# Fitting a minibinder to a lipocalin-like protein

How does a small protein grip a surface that mixes oily side chains with negative charges? That is the problem posed by a lipocalin-like domain-containing protein from Roseivirga, whose strands and loops set methionines and aromatic rings among glutamates and aspartates. Covering the oily groups is generally favorable, but any charge buried along with them needs a partner.

The target, possibly one domain of the full protein: MKLTKLLFFGLALCAMSSCSKTNNAEFIIGEWYNESMIVTIDHGKPEETAFKVPIGSWEEILGIKPILTTYTIDGNYTSIYTDLSGEVSMETFGTWEVKGDSIYLTENDITTAYKFVWMDGKAEFTGFLDWDEDGLPDDLYSGIQIKK

The starting binder, 75 residues long: QRYYRFVGGGKGYRRIRPLFLRFLRFRRDPRLSNVDFDDYDLDNLPDDFDDDDEFERFLDRYDPLFRLLFRFLRQ

This is the structural model for those sequences.
């Protein structure tokens, strides 16, 4: 009797986790804005360093509002950059595709992959970039965005 | 075609220029980047443009740096 209850609990937990993963594309669709980020230049090398934007510091450090990114069901996205006065300065756009727990963003035929982890109304996006343009994607991005 | 657009052309650029300069200063730190920025006149970046052709040539020249900035901030 006690053993049967433990097995039932284990199955329920697995089902909840499995359902969360199978709906990843549906979780991405909508509006997102930045909460925090860390960009680590030359990740894993002795000269490694980081640019950090902690929670609550986005406007102070970057001098802009959090960026509003909208993913639509048609596979397009836009990001809107707004200055501190509330005026839109610029926008970016491209296409997106979710495969498993990764999102692939494509702008002008260049595709960047970000792994994401869903966290109660937020997601952490992580990816490797080639910021120092040495031909190796050894700069690590980690950012948390809030889903509206 | 670029995957970004400055709202109002040079006016939109002027509004985001302080962020761009802050990013470029971060990227020029020798401890942070091996990229040679000598191909760019970063200390004399325009803050205004008299015509659209001049602005478009500026964007074409600096497009790689704008791309890095937007990837830095977007995700």
């Amino acid at each position: 009797m006690k053993l049967t209850k433990l097995l039932f609990f284990g199955l329920a937990l697995c089902a909840m986790s499995s359902c969360s993963k199978t709906n990843n594309a549906e979780f991405i669709i909508g509006e997102w804005y930045n909460e925090s980020m860390i960009v680590t230049i030359d990740h894993g090398k002795p000269e490694e360093t980081a640019f950090k934007v902690p929670i609550g510091s986005w406007e102070e450090i970057l001098g802009i509002k959090p960026i509003l990114t909208t993913y639509t069901i048609d596979g397009n996205y836009t990001s809107i950059y707004t200055d501190l006065s509330g005026e839109v300065s610029m926008e970016t756009f491209g296409t997106w595709e979710v495969k498993g727990d990764s999102i692939y963003l494509t702008e002008n035929d260049i595709t960047t992959a970000y792994k994401f982890v869903w966290m109660d109304g937020k997601a952490e996006f992580t990816g490797f970039l080639d910021w120092d343009e040495d031909g190796l994607p050894d700069d690590l991005y980690s950012g948390i965005q809030i889903k509206k | 075609q670029r995957y970004y657009r400055f709202v109002g052309g040079g006016k939109g650029y002027r509004r985001i220029r302080p962020l761009f300069l802050r990013f470029l200063r971060f990227r020029r730190d020798p401890r942070l980047s091996n990229v040679d920025f000598d191909d760019y006149d970063l200390d004399n970046l325009p803050d205004d443009f008299d015509d659209d052709d001049e602005f478009e040539r500026f964007l074409d020249r600096y497009d790689p740096l704008f791309r890095l900035l937007f990837r830095f901030l977007r995700q």

All structures and binding changes here are a model's predictions, not measurements. Each mutant alters the binder and is compared with the baseline, the best design so far.

## p.Gln1Leu and p.Phe70Tyr

The binder's Gln1 makes a backbone hydrogen bond to target Asn108, while Phe70 rests on target Met90 and Thr92. This mutant comes out behind in the prediction. It has no reliable pose, so contacts cannot say which mutation is responsible.

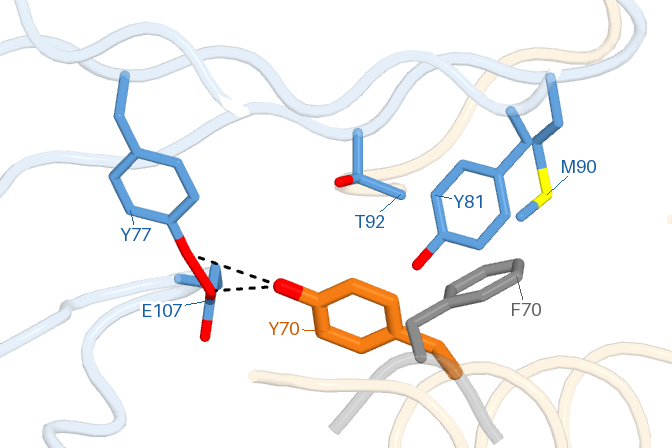
Close-up of p.Phe70Tyr near target Met90 and Thr92, with the old side chain gray, the new one orange and target residues blue. Only one of the repeated predictions is pictured each time, with dashes for its possible hydrogen bonds; the text counts only contacts that most of the models share.

## p.Tyr4Gly and p.Arg15Ile

Tyr4, in the binder's strand, touches target Thr92. Arg15, in its first helix, lies against target Asp83, Glu87 and Ser89. The prediction puts the pair far behind, with no trustworthy placement. Glycine may loosen the strand, and isoleucine removes a positive charge beside two acids.

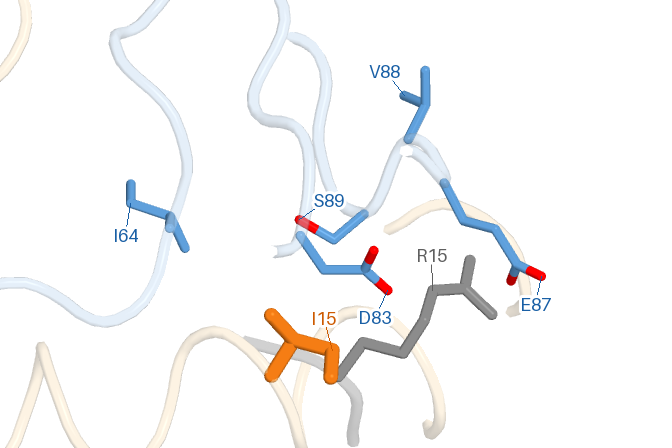
The p.Arg15Ile site with target Asp83, Glu87 and Ser89.

## p.Val7Phe and p.Gln75Tyr

Loop residue Val7 contacts target Val88 and pairs backbones with Ser89. The terminal Gln75 hydrogen-bonds to target Tyr71 and Gln145 and touches Tyr141. The mutant comes out far behind, and its position is uncertain. Either new ring may be too bulky for its surroundings.

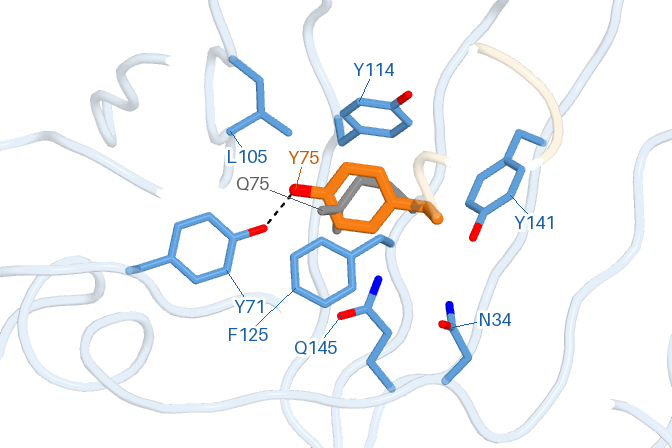
The p.Gln75Tyr site with target Tyr71, Tyr141 and Gln145.

## p.Phe23Gly and p.Arg74Lys

Phe23, in the first helix, leans on target Trp131. Near the binder's end, Arg74 touches target Leu105 and forms a salt bridge with Glu107. This pair falls far behind, without a dependable pose. Lysine keeps the charge, so losing a ring to helix-weakening glycine is a plausible, though unproven, cause.

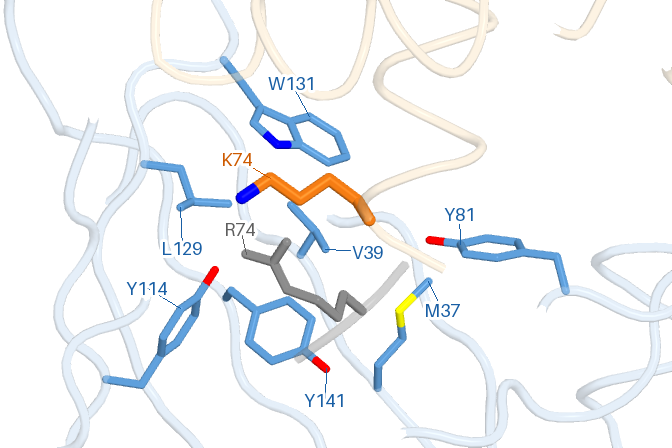
The p.Arg74Lys mutant laid onto the baseline pose, with target Tyr114, Trp131 and Tyr141.

## p.Leu19Tyr and p.Leu73Lys

Both helical leucines cover nonpolar surface: Leu19 meets target Leu62 and Ile64, and Leu73 meets target Met37. In the prediction, the mutant lands far behind. Its contacts are unresolved, but a hydroxyl-bearing ring and a charge seem poor matches for these oily partners.

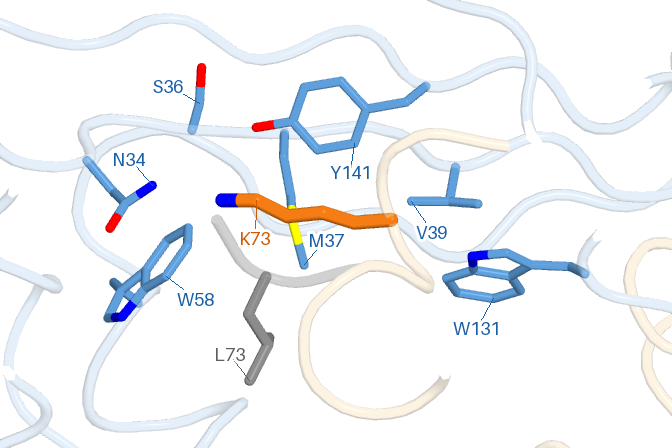
The p.Leu73Lys mutant laid onto the baseline pose, with target Met37, Val39 and Trp58.

## p.Tyr3Gln and p.Phe70Val

Tyr3 pairs backbones with target Phe93 and touches Glu107, while Phe70, in the second helix, covers target Met90 and Thr92. The result is far behind the baseline. Two rings disappear, but without a credible pose their contributions remain unclear.

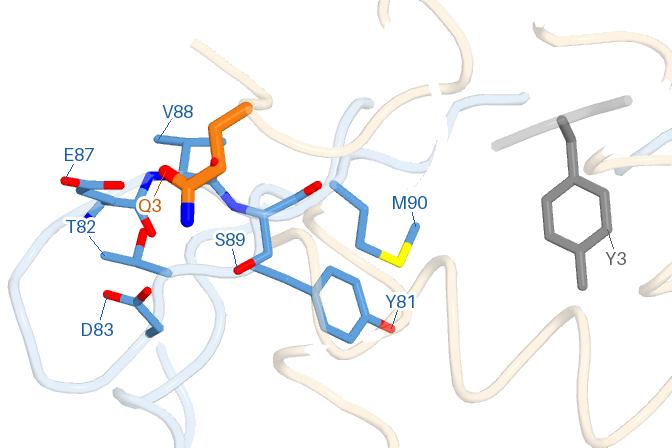
The p.Tyr3Gln mutant laid onto the baseline pose, with target Tyr81, Ser89 and Met90.

## p.Arg31Asp and p.Phe70Thr

Loop residue Arg31 only grazes target Glu47, and Phe70 sits on target Met90 and Thr92. This mutant comes out ahead in the prediction, and both mutations enter the baseline.

Thr70 keeps both partners, while Asp31 finds no lasting one. Binder Tyr3 gains contact with target Asn108, and binder Phe23 leaves target Trp131. A small polar side chain may suit position 70, though the charge reversal at 31 could also matter.

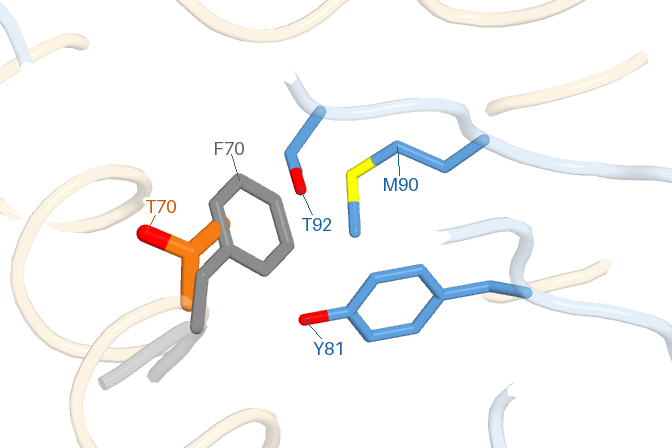
The p.Phe70Thr site with target Tyr81, Met90 and Thr92.

## p.Arg5Asn and p.Gln75Ser

Strand residue Arg5 holds target Glu91 through both backbone pairing and a salt bridge. Gln75 now touches target Tyr114 and Tyr141, with a backbone hydrogen bond to the latter. The pair comes out far behind and cannot be placed reliably. Asparagine cannot form the salt bridge, and serine may be too short to cover the tyrosines.

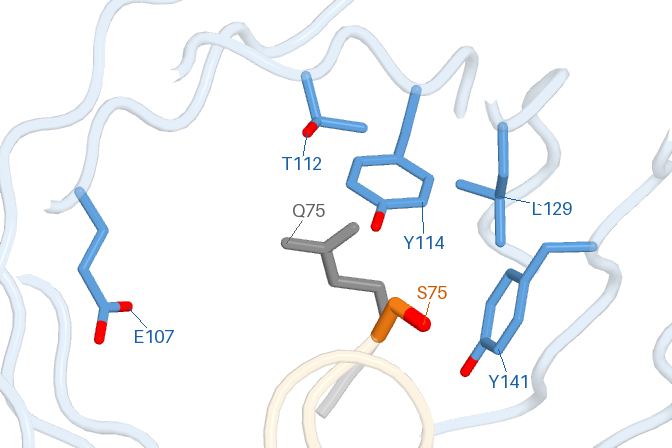
The p.Gln75Ser site with target Tyr114 and Tyr141.

## p.Tyr3Ser and p.Ile16Phe

Tyr3 pairs with target Phe93 and touches Glu107 and Asn108. Ile16, in the first helix, meets target Tyr81 and Met90. The prediction places this mutant ahead, making it the baseline.

Ser3 keeps the backbone pairing and adds hydrogen bonds to target Asn108. Phe16 retains both partners, while binder Leu19 reaches target Tyr81 and binder Arg22 reaches target Leu62. The gain could reflect the new polar bonds, a ring's fuller coverage of tyrosine and methionine, or both.

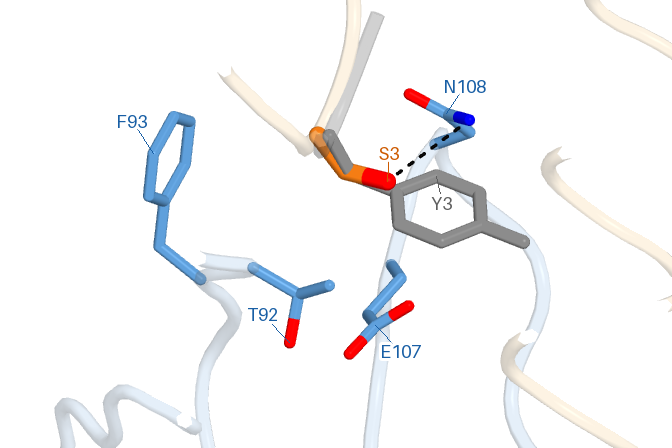
The p.Tyr3Ser site with target Phe93, Glu107 and Asn108.

## p.Phe16Val and p.Leu32Trp

Phe16 lies against target Tyr81 and Met90, and loop residue Leu32 against target Thr49. Together the mutations come out behind. Val16 touches target Ser89 instead, Trp32 moves to target Ile41 and Trp131, and binder Gln75 stops resting on target Tyr141. A new salt bridge from binder Arg15 to target Asp83 apparently cannot offset the lost packing.

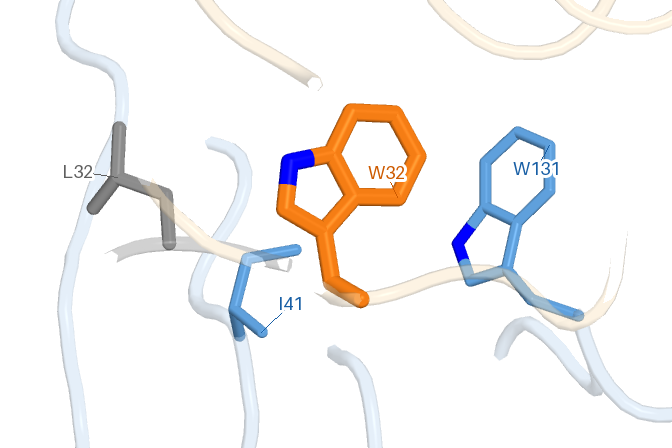
The p.Leu32Trp site with target Ile41 and Trp131, the old binder laid onto the new pose.

## p.Phe16His and p.Leu68Thr

Phe16 covers target Tyr81 and Met90, while Leu68, in the second helix, just brushes target Trp131. This mutant ends up behind in the prediction. Yet His16 keeps both partners and hydrogen-bonds to target Ser89, and Thr68 touches target Trp131 and bonds to Glu133. These contacts do not explain the loss, although burying polar groups may carry a cost.

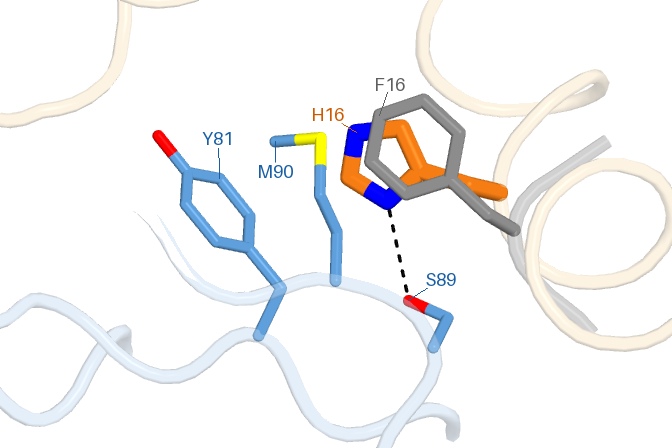
The p.Phe16His site with target Tyr81, Ser89 and Met90.

## p.Ser3Leu and p.Phe26Gly

Ser3 hydrogen-bonds to target Phe93 and Asn108, and Phe26, in the first helix, covers target Ile41 and Phe51. The pair trails far behind, with no convincing pose. Leucine lacks serine's hydroxyl, and glycine probably uncovers an oily patch while weakening the helix.

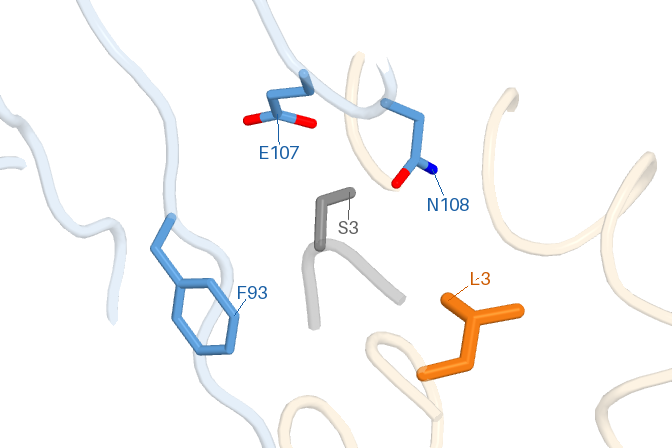
The p.Ser3Leu mutant laid onto the baseline pose, with target Phe93, Glu107 and Asn108.

## p.Ser3Phe and p.Thr70Phe

Ser3 engages target Phe93, Glu107 and Asn108, while Thr70 touches target Thr92. The prediction leaves this mutant far behind. Phe3 has no stable partner, Phe70 meets target Met90, and binder Tyr4 and Arg15 lose contact with target Met90 and Ser89, respectively. Lost backbone pairing may contribute, but size alone is an unlikely explanation, since tyrosine maintains that pairing in the starting binder.

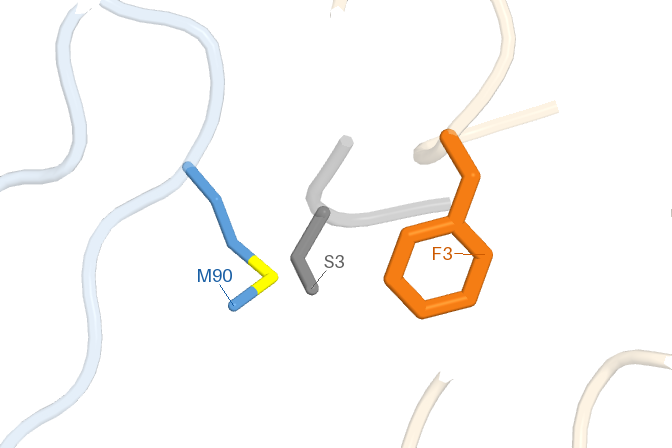
The p.Ser3Phe site with target Met90, the old binder laid onto the new pose.

## p.Arg27Ala

Arg27, in the first helix, hydrogen-bonds to the backbone of target Trp131. This single mutation comes out ahead in the prediction and joins the baseline. Ala27 trades the bond for nonpolar contact with the same tryptophan. A helix-friendly methyl group probably costs less to hold in place than a long, flexible arginine.

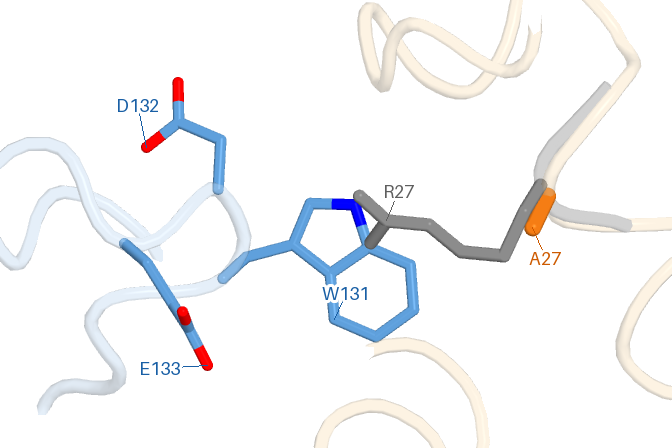
The p.Arg27Ala site with target Trp131, Asp132 and Glu133.

## p.Arg2Lys and p.Phe6Asn

Arg2 skims target Asn108, and strand residue Phe6 rests on target Met90. The mutant comes out far behind. Lys2 remains peripheral, Asn6 hardly reaches target Ser89 and Met90, and binder Gln75 loses its backbone bond to target Gln145. Removing the ring from the methionine seems the likelier cause.

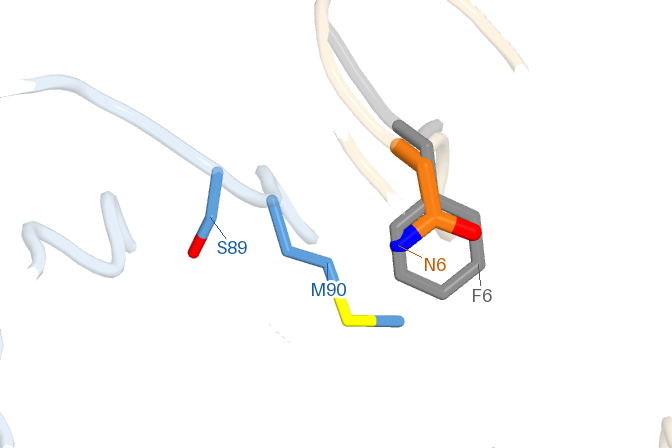
The p.Phe6Asn site with target Ser89 and Met90.

## p.Leu68Ala and p.Gln75Met

Leu68 now rests on target Trp131. Gln75 touches target Leu105, Tyr114 and Tyr141, with backbone bonds to Tyr141 and Gln145. The prediction is about level, so the baseline stays. Ala68 still meets the tryptophan, while Met75 keeps glutamine's contacts and adds target Phe125 and a backbone bond to Asn34. Both mutations may be tolerated, or their effects may cancel.

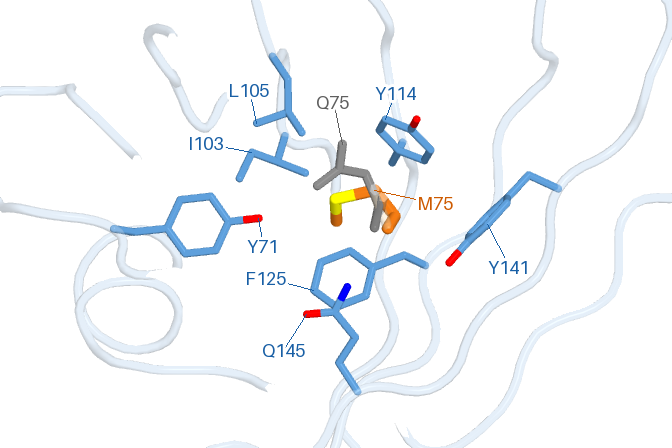
The p.Gln75Met site with target Leu105, Tyr114, Phe125 and Tyr141.

## p.Phe16Met and p.Phe72Met

Phe16 contacts target Tyr81 and Met90, and Phe72, in the second helix, spans target Met37, Val39, Phe51 and Trp131. This pair comes out behind. Met16 keeps its partners and adds target Ser89, but Met72 retains only the tryptophan. A flexible chain probably fills that broad patch less well than a ring.

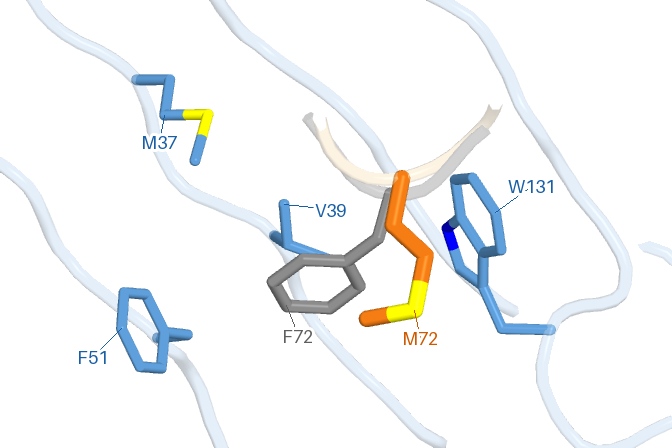
The p.Phe72Met site with target Met37, Val39, Phe51 and Trp131.

## What this target wants

The best design carries p.Tyr3Ser, p.Ile16Phe, p.Arg27Ala, p.Arg31Asp and p.Phe70Thr. It comes out far ahead of the start in the prediction, with a confidently modelled interface.

Its sequence: QRSYRFVGGGKGYRRFRPLFLRFLRFARDPDLSNVDFDDYDLDNLPDDFDDDDEFERFLDRYDPLFRLLTRFLRQ

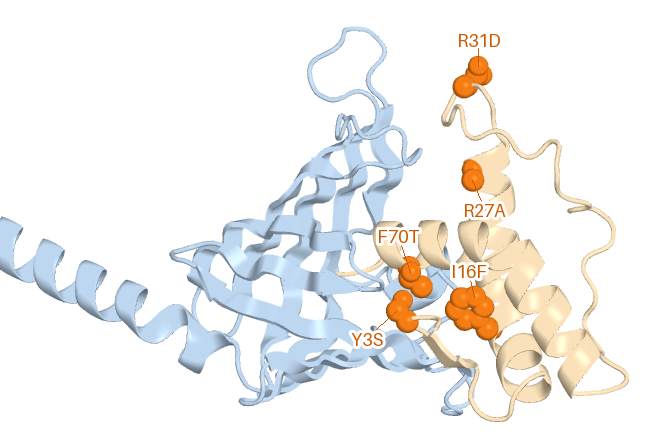
The final complex, with the target pale blue, the binder pale orange and the changed side chains as orange spheres.

The predictions favor a binder that pairs its backbone at positions 3, 5 and 7 with target Phe93, Glu91 and Ser89. Binder Arg5, Arg71 and Arg74 meet the charges of target Glu91, Glu133 and Glu107. Nonpolar side chains carry much of the rest: Phe6 and Phe16 on target Met90, Phe23, Phe26 and Phe72 around target Phe51 and Trp131, and Leu19 and Leu73 on target Leu62.

Small residues are favored elsewhere, with serine at 3, alanine at 27 and threonine at 70, though only the alanine is tested alone. The paired results argue against swapping interface rings for glycine, putting polar groups at 6, 16 or 73, and placing leucine or phenylalanine at 3. Extra hydrogen bonds alone do not guarantee better predicted binding.